# Fitting a nanobody to a restriction endonuclease

How does a binder grip a surface where charged side chains sit beside aromatic rings? Charges and polar groups need partners to repay the water they lose, while rings favor close nonpolar packing. The target, a restriction endonuclease from Paenibacillaceae, poses both problems at one site.

Target sequence: MSGKLTDTQLITADLHSLSGTDFERLMESYYKDQGYSVERIGGSGDSEVDLILRGKEGYKIAVQCKRWKQNVRNDTVLRLKAGKQVHGCYDAWIVTTSNFTNFARRDAERLNIKLINGIALENKLNAWKKKKRV

Starting nanobody: QVQLQESGGGLVQPGGSLRLSCAASGFTFKIRMLRWYRQAPGEEREFVAFININENGTNYADSVKGRFTISRDNGKNTLYLQMNSLKPEDTAVYFCVARLTINSESWGQGTQVTVSS

The two are predicted to dock like this:
């Protein structure tokens, strides 16, 4: 049986080499260290929400994590809008290792969904790694 | 270009009131969640208040509940913070914050609030 990667192994792995499940675990660890309470929703292939966060602002955030090489399309954005409402969240985020199509950006604007692309994600993770090495 | 400009800060005695304003431009104001944060010298930025796209979706830090009221005027693209019963511990630079769709948030330059006898 394959073992789970440790937190250190997750942090040091190439993002694109992670399974989707391991990417979700990485993001869970990251947001916990950023001060969020984190609940993993996953387990279904059709789940549109991977994590639910609560921060200092007190409201729930629905997060979908996409470990992809291709750009995230607008159908993902539309499905997350529905998942946000089902889970009673005020905010929703899509975090990807790649980027977003123009239609995804436009629909996220209209639906008030935050998009975090691979460049922004790498910057956040690099800053996090520096803190953990102290 | 996104711009957030806070105003209304100043010096006030304990128990006093101030009303902060944040004029916004360069984005579609009425569909954005908006926040106030504050930062005292030598401390990290602290959440104060949040308002969703409608007025029923508000939340406050425990330290300001019942004293501060966040509101918005979508016709004027302006966010407000009414601060009543001010205490010395409310002394800080207050920032208007708008959540953007891609990557990050936009922060104003801040306005100083000083509560001192």
């Amino acid at each position: 049986m394959s073992g789970k990667l440790t937190d250190t192994q997750l942090i040091t792995a190439d993002l694109h080499s992670l399974s989707g499940t391991d990417f979700e675990r990485l993001m869970e660890s990251y947001y916990k260290d950023q001060g969020y309470s984190v609940e993993r929703i996953g387990g279904s292939g059709d789940s549109e929400v991977d994590l639910i966060l609560r921060g200092k602002e007190g409201y729930k955030i629905a997060v979908q994590c996409k470990r992809w090489k291709q750009n995230v399309r607008n159908d993902t954005v539309l499905r997350l809008k529905a998942g946000k409402q089902v889970h009673g969240c005020y905010d929703a985020w899509i975090v990807t290792t790649s980027n977003f199509t123009n239609f995804a950006r436009r629909d996220a604007e209209r639906l008030n969904i935050k998009l975090i692309n691979g460049i922004a994600l790498e910057n956040k993770l690099n800053a996090w790694k520096k803190k953990k090495r102290v | 270009q996104v711009q957030l400009q806070e105003s209304g800060g100043g010096l006030v005695q304990p128990g006093g009131s101030l009303r902060l304003s944040c004029a916004a431009s360069g984005f579609t104001f009425k569909i954005r969640m908006l926040r106030w944060y504050r930062q005292a010298p030598g401390e990290e930025r602290e959440f104060v208040a949040f308002i969703n796209i409608n007025e029923n979706g508000t939340n406050y830090a425990d330290s300001v509940k019942g004293r501060f009221t966040i509101s918005r005027d979508n016709g004027k693209n302006t966010l407000y913070l009414q601060m009543n019963s001010l205490k010395p511990e409310d002394t800080a630079v207050y920032f208007c914050v708008a959540r953007l769709t891609i990557n990050s948030e936009s922060w104003g330059q801040g306005t100083q609030v000083t509560v001192s006898s």

Nothing here is measured in a laboratory: every structure and binding effect is a computed prediction. Numbering runs sequentially along each chain, without an antibody scheme. Mutations are always in the binder, and each round is compared with the working design, the best so far.

## Round 1: N59H/R99W/T101I

Q: Does N59H/R99W/T101I raise predicted binding?

A: It doesn't; it lowers it. Beforehand, binder N59 hydrogen-bonds to the backbone of target E57, while in CDR3, R99 forms a salt bridge with target D91 and T101 hydrogen-bonds to target E109. The variant has no reliable pose. Losing these polar links may explain that, but the mutations cannot be judged separately.

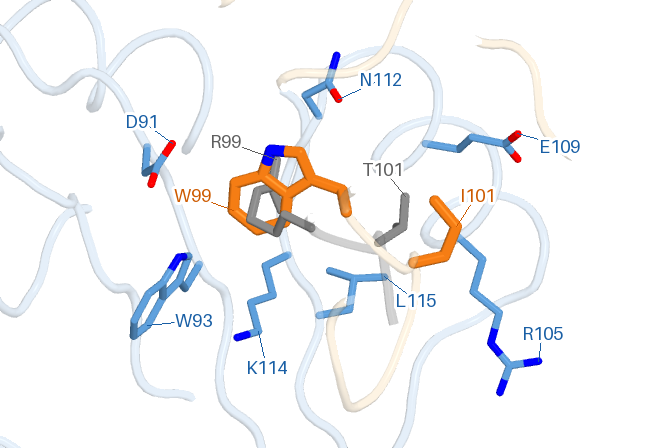
T101I and R99W near target D91, E109, N112 and K114, with old side chains gray, new ones orange and target residues blue. Only one of the repeated predictions is pictured each time, with dashes for its possible hydrogen bonds; a bond that most other predictions lack is treated as absent in the text.

## Round 2: E105D

Q: Is the E105D variant a predicted improvement over the working design?

A: Yes, an improvement. In CDR3, E105 has no stable contact, whereas D105 forms a salt bridge with target K114. The shorter side chain probably places the same charge better. Binder N103 also gains a backbone hydrogen bond to that lysine, though T101 stops packing against target L115. E105D is carried forward.

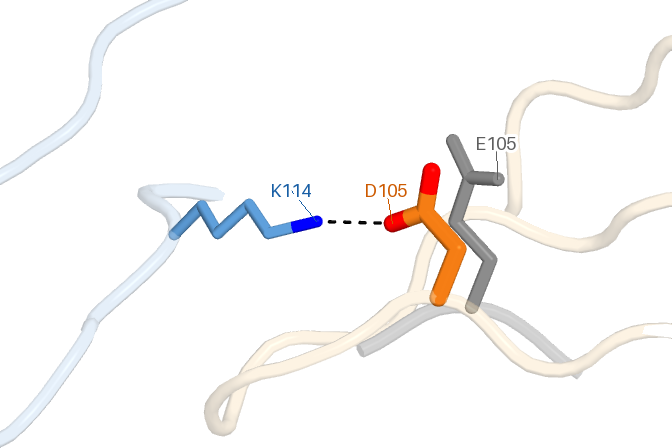
E105D beside target K114.

## Round 3: R32Q/L100I

Q: Could you check whether R32Q/L100I gives the target a stronger predicted partner?

A: Yes, a stronger one. CDR1 gives up the salt bridge from R32 to target E109, CDR3 loses L100's slight contact with target K114, and neither replacement makes a steady contact here.

The pose shifts, however. Binder M33 moves from target D91 to target Y59, and binder I102 gains packing on target D91 and a backbone hydrogen bond to target N112. Binder R99 loses its hold on target K114 and the N112 backbone. The new seating may explain the gain, and both mutations stay.

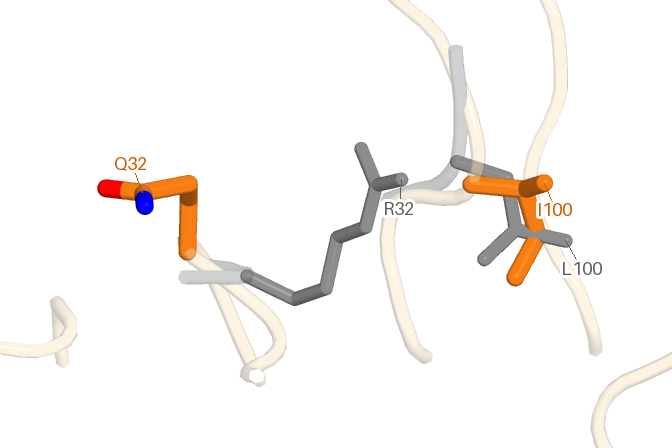
R32Q and L100I, with the old binder laid onto the new pose and no target residue close enough to draw.

## Round 4: F50W/G57I/I102Y

Q: How would F50W/G57I/I102Y change the binder's engagement with the target?

A: It greatly weakens predicted engagement, leaving no dependable pose. In the working design, CDR2's F50 packs against target Y59 and Y90, binder G57 grazes target Y90, and binder I102 lies against target D91, N112, I113 and K114. All three replacements are larger, so crowding is plausible, though its source is unclear.

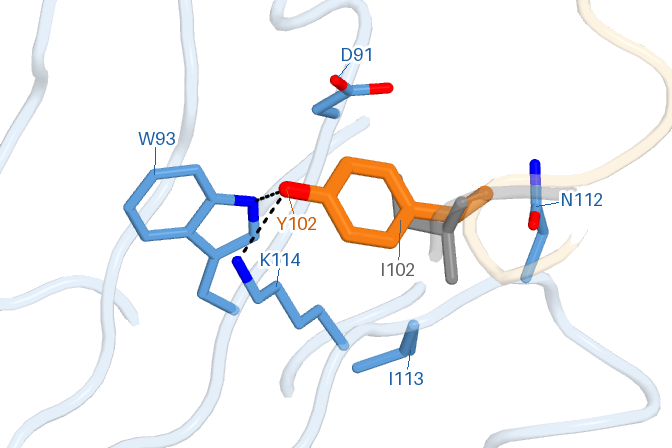
I102Y near target D91, W93, N112, I113 and K114.

## Round 5: T101L

Q: Say whether T101L raises predicted binding.

A: It doesn't; it lowers it sharply, and the complex becomes uncertain. Binder T101 by now only brushes target N112, so its contacts don't explain the loss. The small, polar threonine may help shape CDR3 in a way leucine cannot.

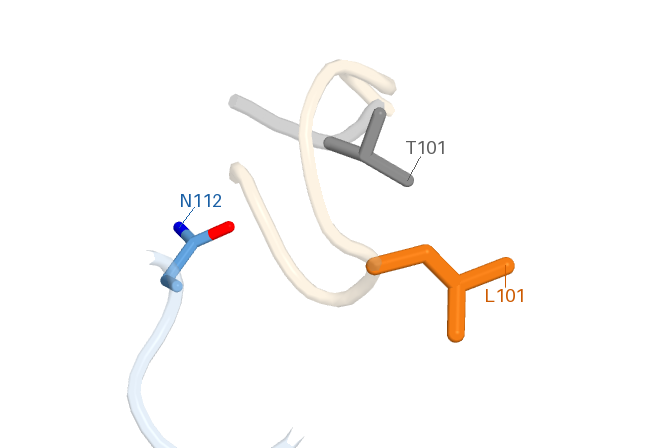
T101L beside target N112.

## Round 6: M33E/T101L/I102E

Q: Does the M33E/T101L/I102E variant improve on the working design?

A: No, it is predicted to be a long step backward, with no trustworthy pose. Binder M33 had packed on target Y59 and Y90, and binder I102 against the acidic target D91. Negative charges seem ill suited to either spot, but T101L is damaging alone, so their cost is unknown.

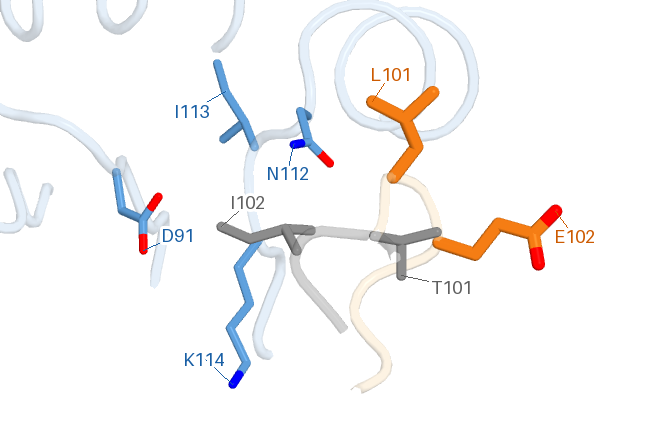
I102E and T101L laid onto the earlier pose, near target D91, N112, I113 and K114.

## Round 7: M33N/N52I

Q: Would M33N/N52I give the target a stronger partner?

A: No, a far weaker one is predicted, and its placement is unresolved. The pair removes both the methionine lying against target Y59 and Y90 and the hydrogen bond from CDR2's N52 to target Y90. Short, polar asparagine may cover those rings poorly from position 33, though this round alone cannot separate the mutations.

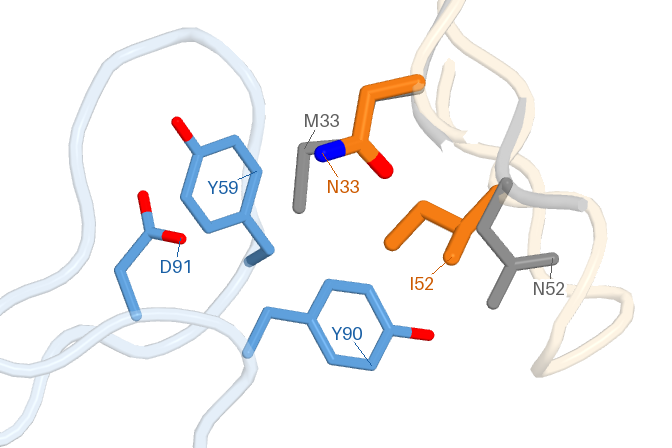
M33N and N52I laid onto the earlier pose, near target Y59, Y90 and D91.

## Round 8: R35V

Q: How would R35V change engagement with the target?

A: It severely weakens predicted engagement, and no convincing pose remains. R35, in CDR1, packs against target E57 and forms a salt bridge with it. Valine has neither the reach nor the charge, which suggests that this pairing anchors the interface.

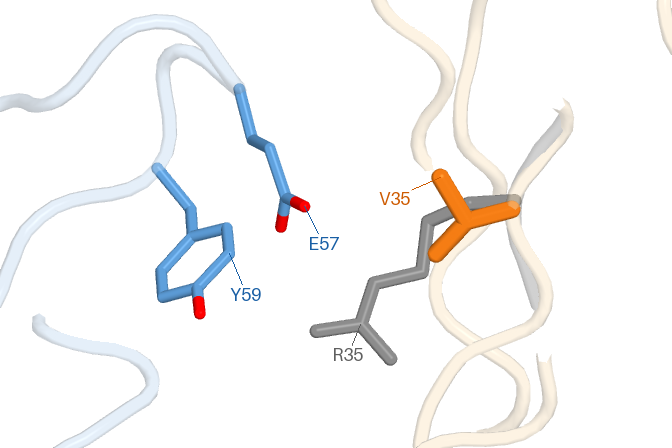
R35V laid onto the earlier pose, near target E57 and Y59.

## Round 9: N52I

Q: Does N52I by itself raise predicted binding?

A: It does. Binder position 52 trades its hydrogen bond to target Y90 for packing against the same residue. Covering the ring with a nonpolar side chain appears to be worth more. This also points to M33N as the trouble in round 7. N52I joins the working design.

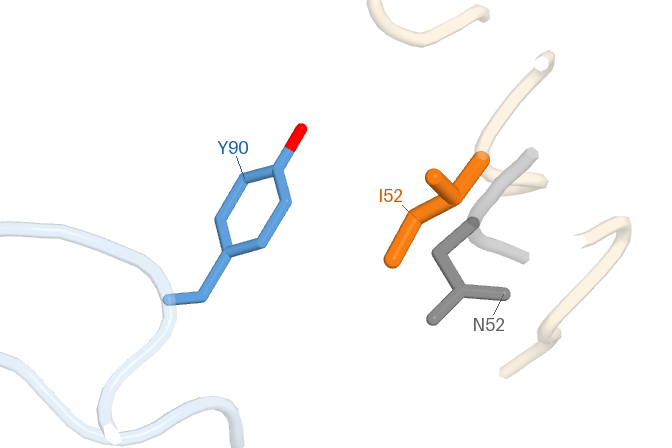
N52I beside target Y90.

## Round 10: G57K/T58I/S104Y

Q: Is the G57K/T58I/S104Y variant an improvement for binding the target?

A: Yes, a predicted improvement. Binder positions 57 and 58 in CDR2 and 104 in CDR3 make no steady target contact before or after, so the contacts offer no explanation. All three mutations are carried forward, with the credit undivided.

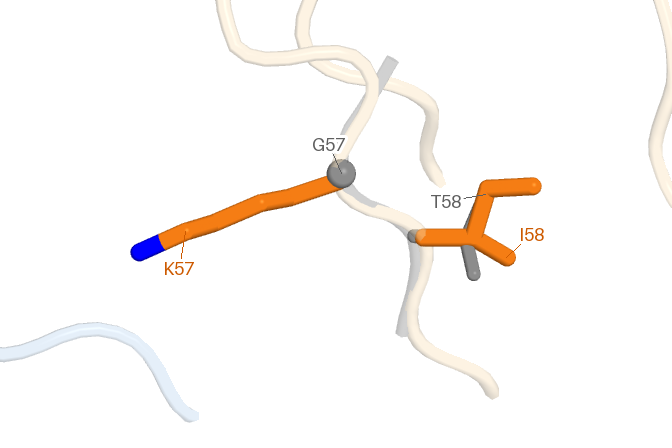
G57K and T58I, with no target residue close enough to draw.

## Round 11: R99Y/T101R

Q: Could you check whether R99Y/T101R gives the target a stronger partner?

A: No, a much weaker one is predicted. Binder Y99 packs on target Y90 and hydrogen-bonds to target D91 and N112, but R99's salt bridge to that aspartate is gone. Binder R101, like the threonine, only skims target N112, and a hydrogen bond that binder Q32 has by now formed to that asparagine disappears. Neutral contacts may not replace a charge pair, although changing T101 could also be responsible.

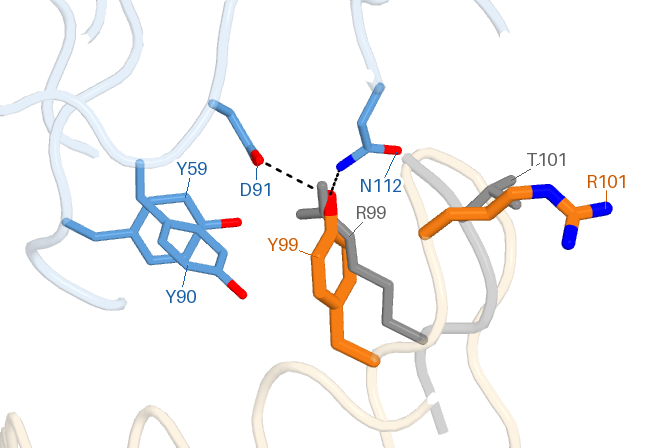
R99Y and T101R near target Y59, Y90, D91 and N112.

## Round 12: E55D

Q: How would E55D change engagement with the target?

A: It leaves predicted engagement about the same. Neither acid at this CDR2 position holds a steady contact. Unlike in round 2, the shorter side chain finds no partner, and the working design keeps E55.

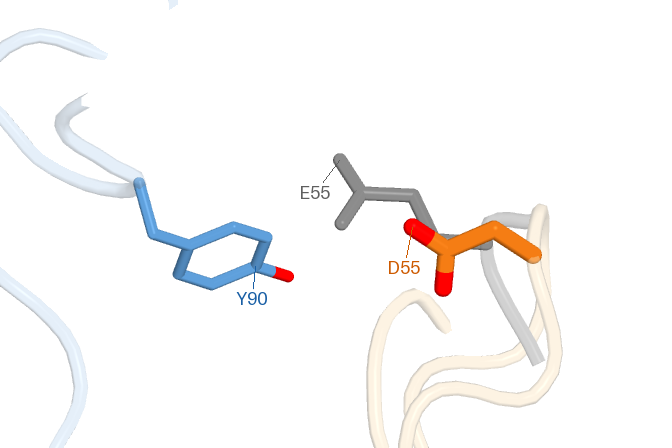
E55D near target Y90.

## Round 13: R35Q/I52L/N59Y

Q: Say whether R35Q/I52L/N59Y raises predicted binding.

A: It doesn't; it lowers it steeply, and the pose is in doubt. The variant removes two links to target E57, the salt bridge from binder R35 and the hydrogen bond from binder N59, and reshapes the side chain on target Y90. Round 8 makes the lost arginine a likely cause, but not necessarily the only one.

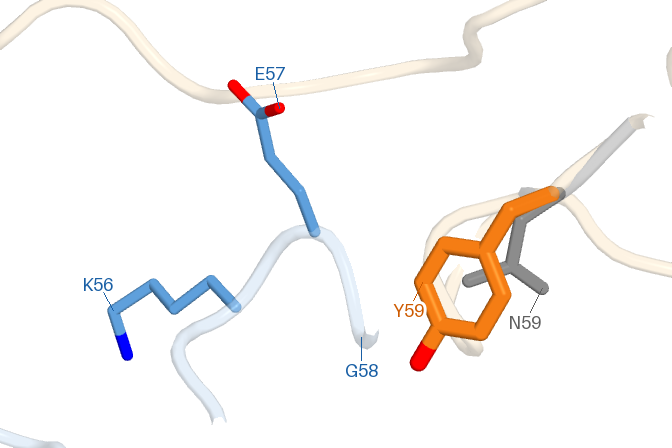
N59Y laid onto the earlier pose, near target K56, E57 and G58.

## Round 14: Q32F/I52Y

Q: Is the Q32F/I52Y variant an improvement over the working design?

A: No, the prediction is a large step backward. Binder Q32's hydrogen bond to target N112 gives way to a glancing contact from phenylalanine, which has no polar group to offer. Binder Y52 still packs on target Y90. Either the lost bond or the added bulk could be responsible.

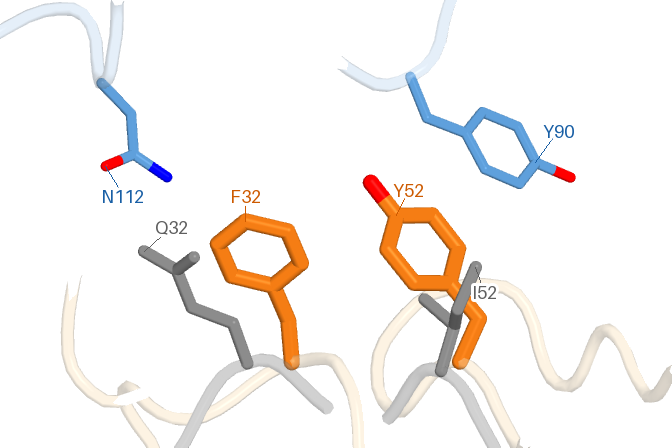
Q32F and I52Y near target Y90 and N112.

## Round 15: F50N/E55Y

Q: Would F50N/E55Y give the target a stronger partner?

A: No, a roughly equivalent one is predicted. Binder F50 had packed on target E57 and Y59, whereas N50 hydrogen-bonds to the backbone of that glutamate. Binder Y55 gains packing on target Y90, as do binder F47, I52 and N59 on target K56, Y59 and E57, respectively. Gains and losses may cancel, and the working design stands.

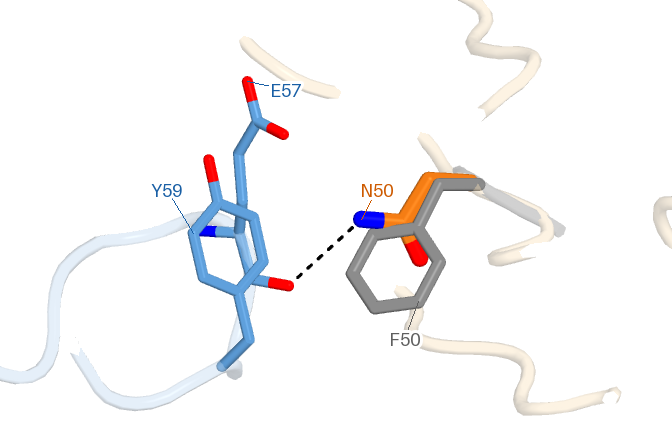
F50N near target E57 and Y59.

## The resulting design

The best design comes from round 10 and carries R32Q/N52I/G57K/T58I/L100I/S104Y/E105D. It is predicted to bind far better than the start, with a confidently modelled interface.

Final sequence: QVQLQESGGGLVQPGGSLRLSCAASGFTFKIQMLRWYRQAPGEEREFVAFIIINENKINYADSVKGRFTISRDNGKNTLYLQMNSLKPEDTAVYFCVARITINYDSWGQGTQVTVSS

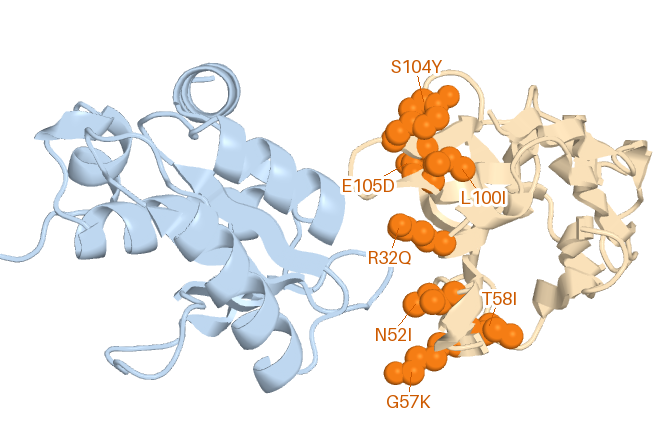
The whole final complex, with the target pale blue, the binder pale orange and side chains that differ from the start as orange spheres.

## What this target wants

The predictions favor positive partners for two target acids: binder R35 for E57 and, with less direct evidence, binder R99 for D91. Binder Y37, F47, F50 and N59 surround the first pair with packing and hydrogen bonds.

At target Y59 and Y90, they favor nonpolar cover from binder M33, with I52 also on the latter ring. Binder F50 contributes but appears replaceable, at least alongside E55Y. Near target N112, the favored arrangement has binder Q32 hydrogen-bonding and I102 packing along the neighboring residues. Aspartate at binder position 105 is favored too, although its salt bridge does not persist in the final model.

The predictions argue against removing binder R35's charge, making position 33 short and polar, or enlarging T101, however little it touches the target. Larger aromatics at binder positions 32, 50, 52 and 102 also warrant caution, though each is tested only alongside other mutations.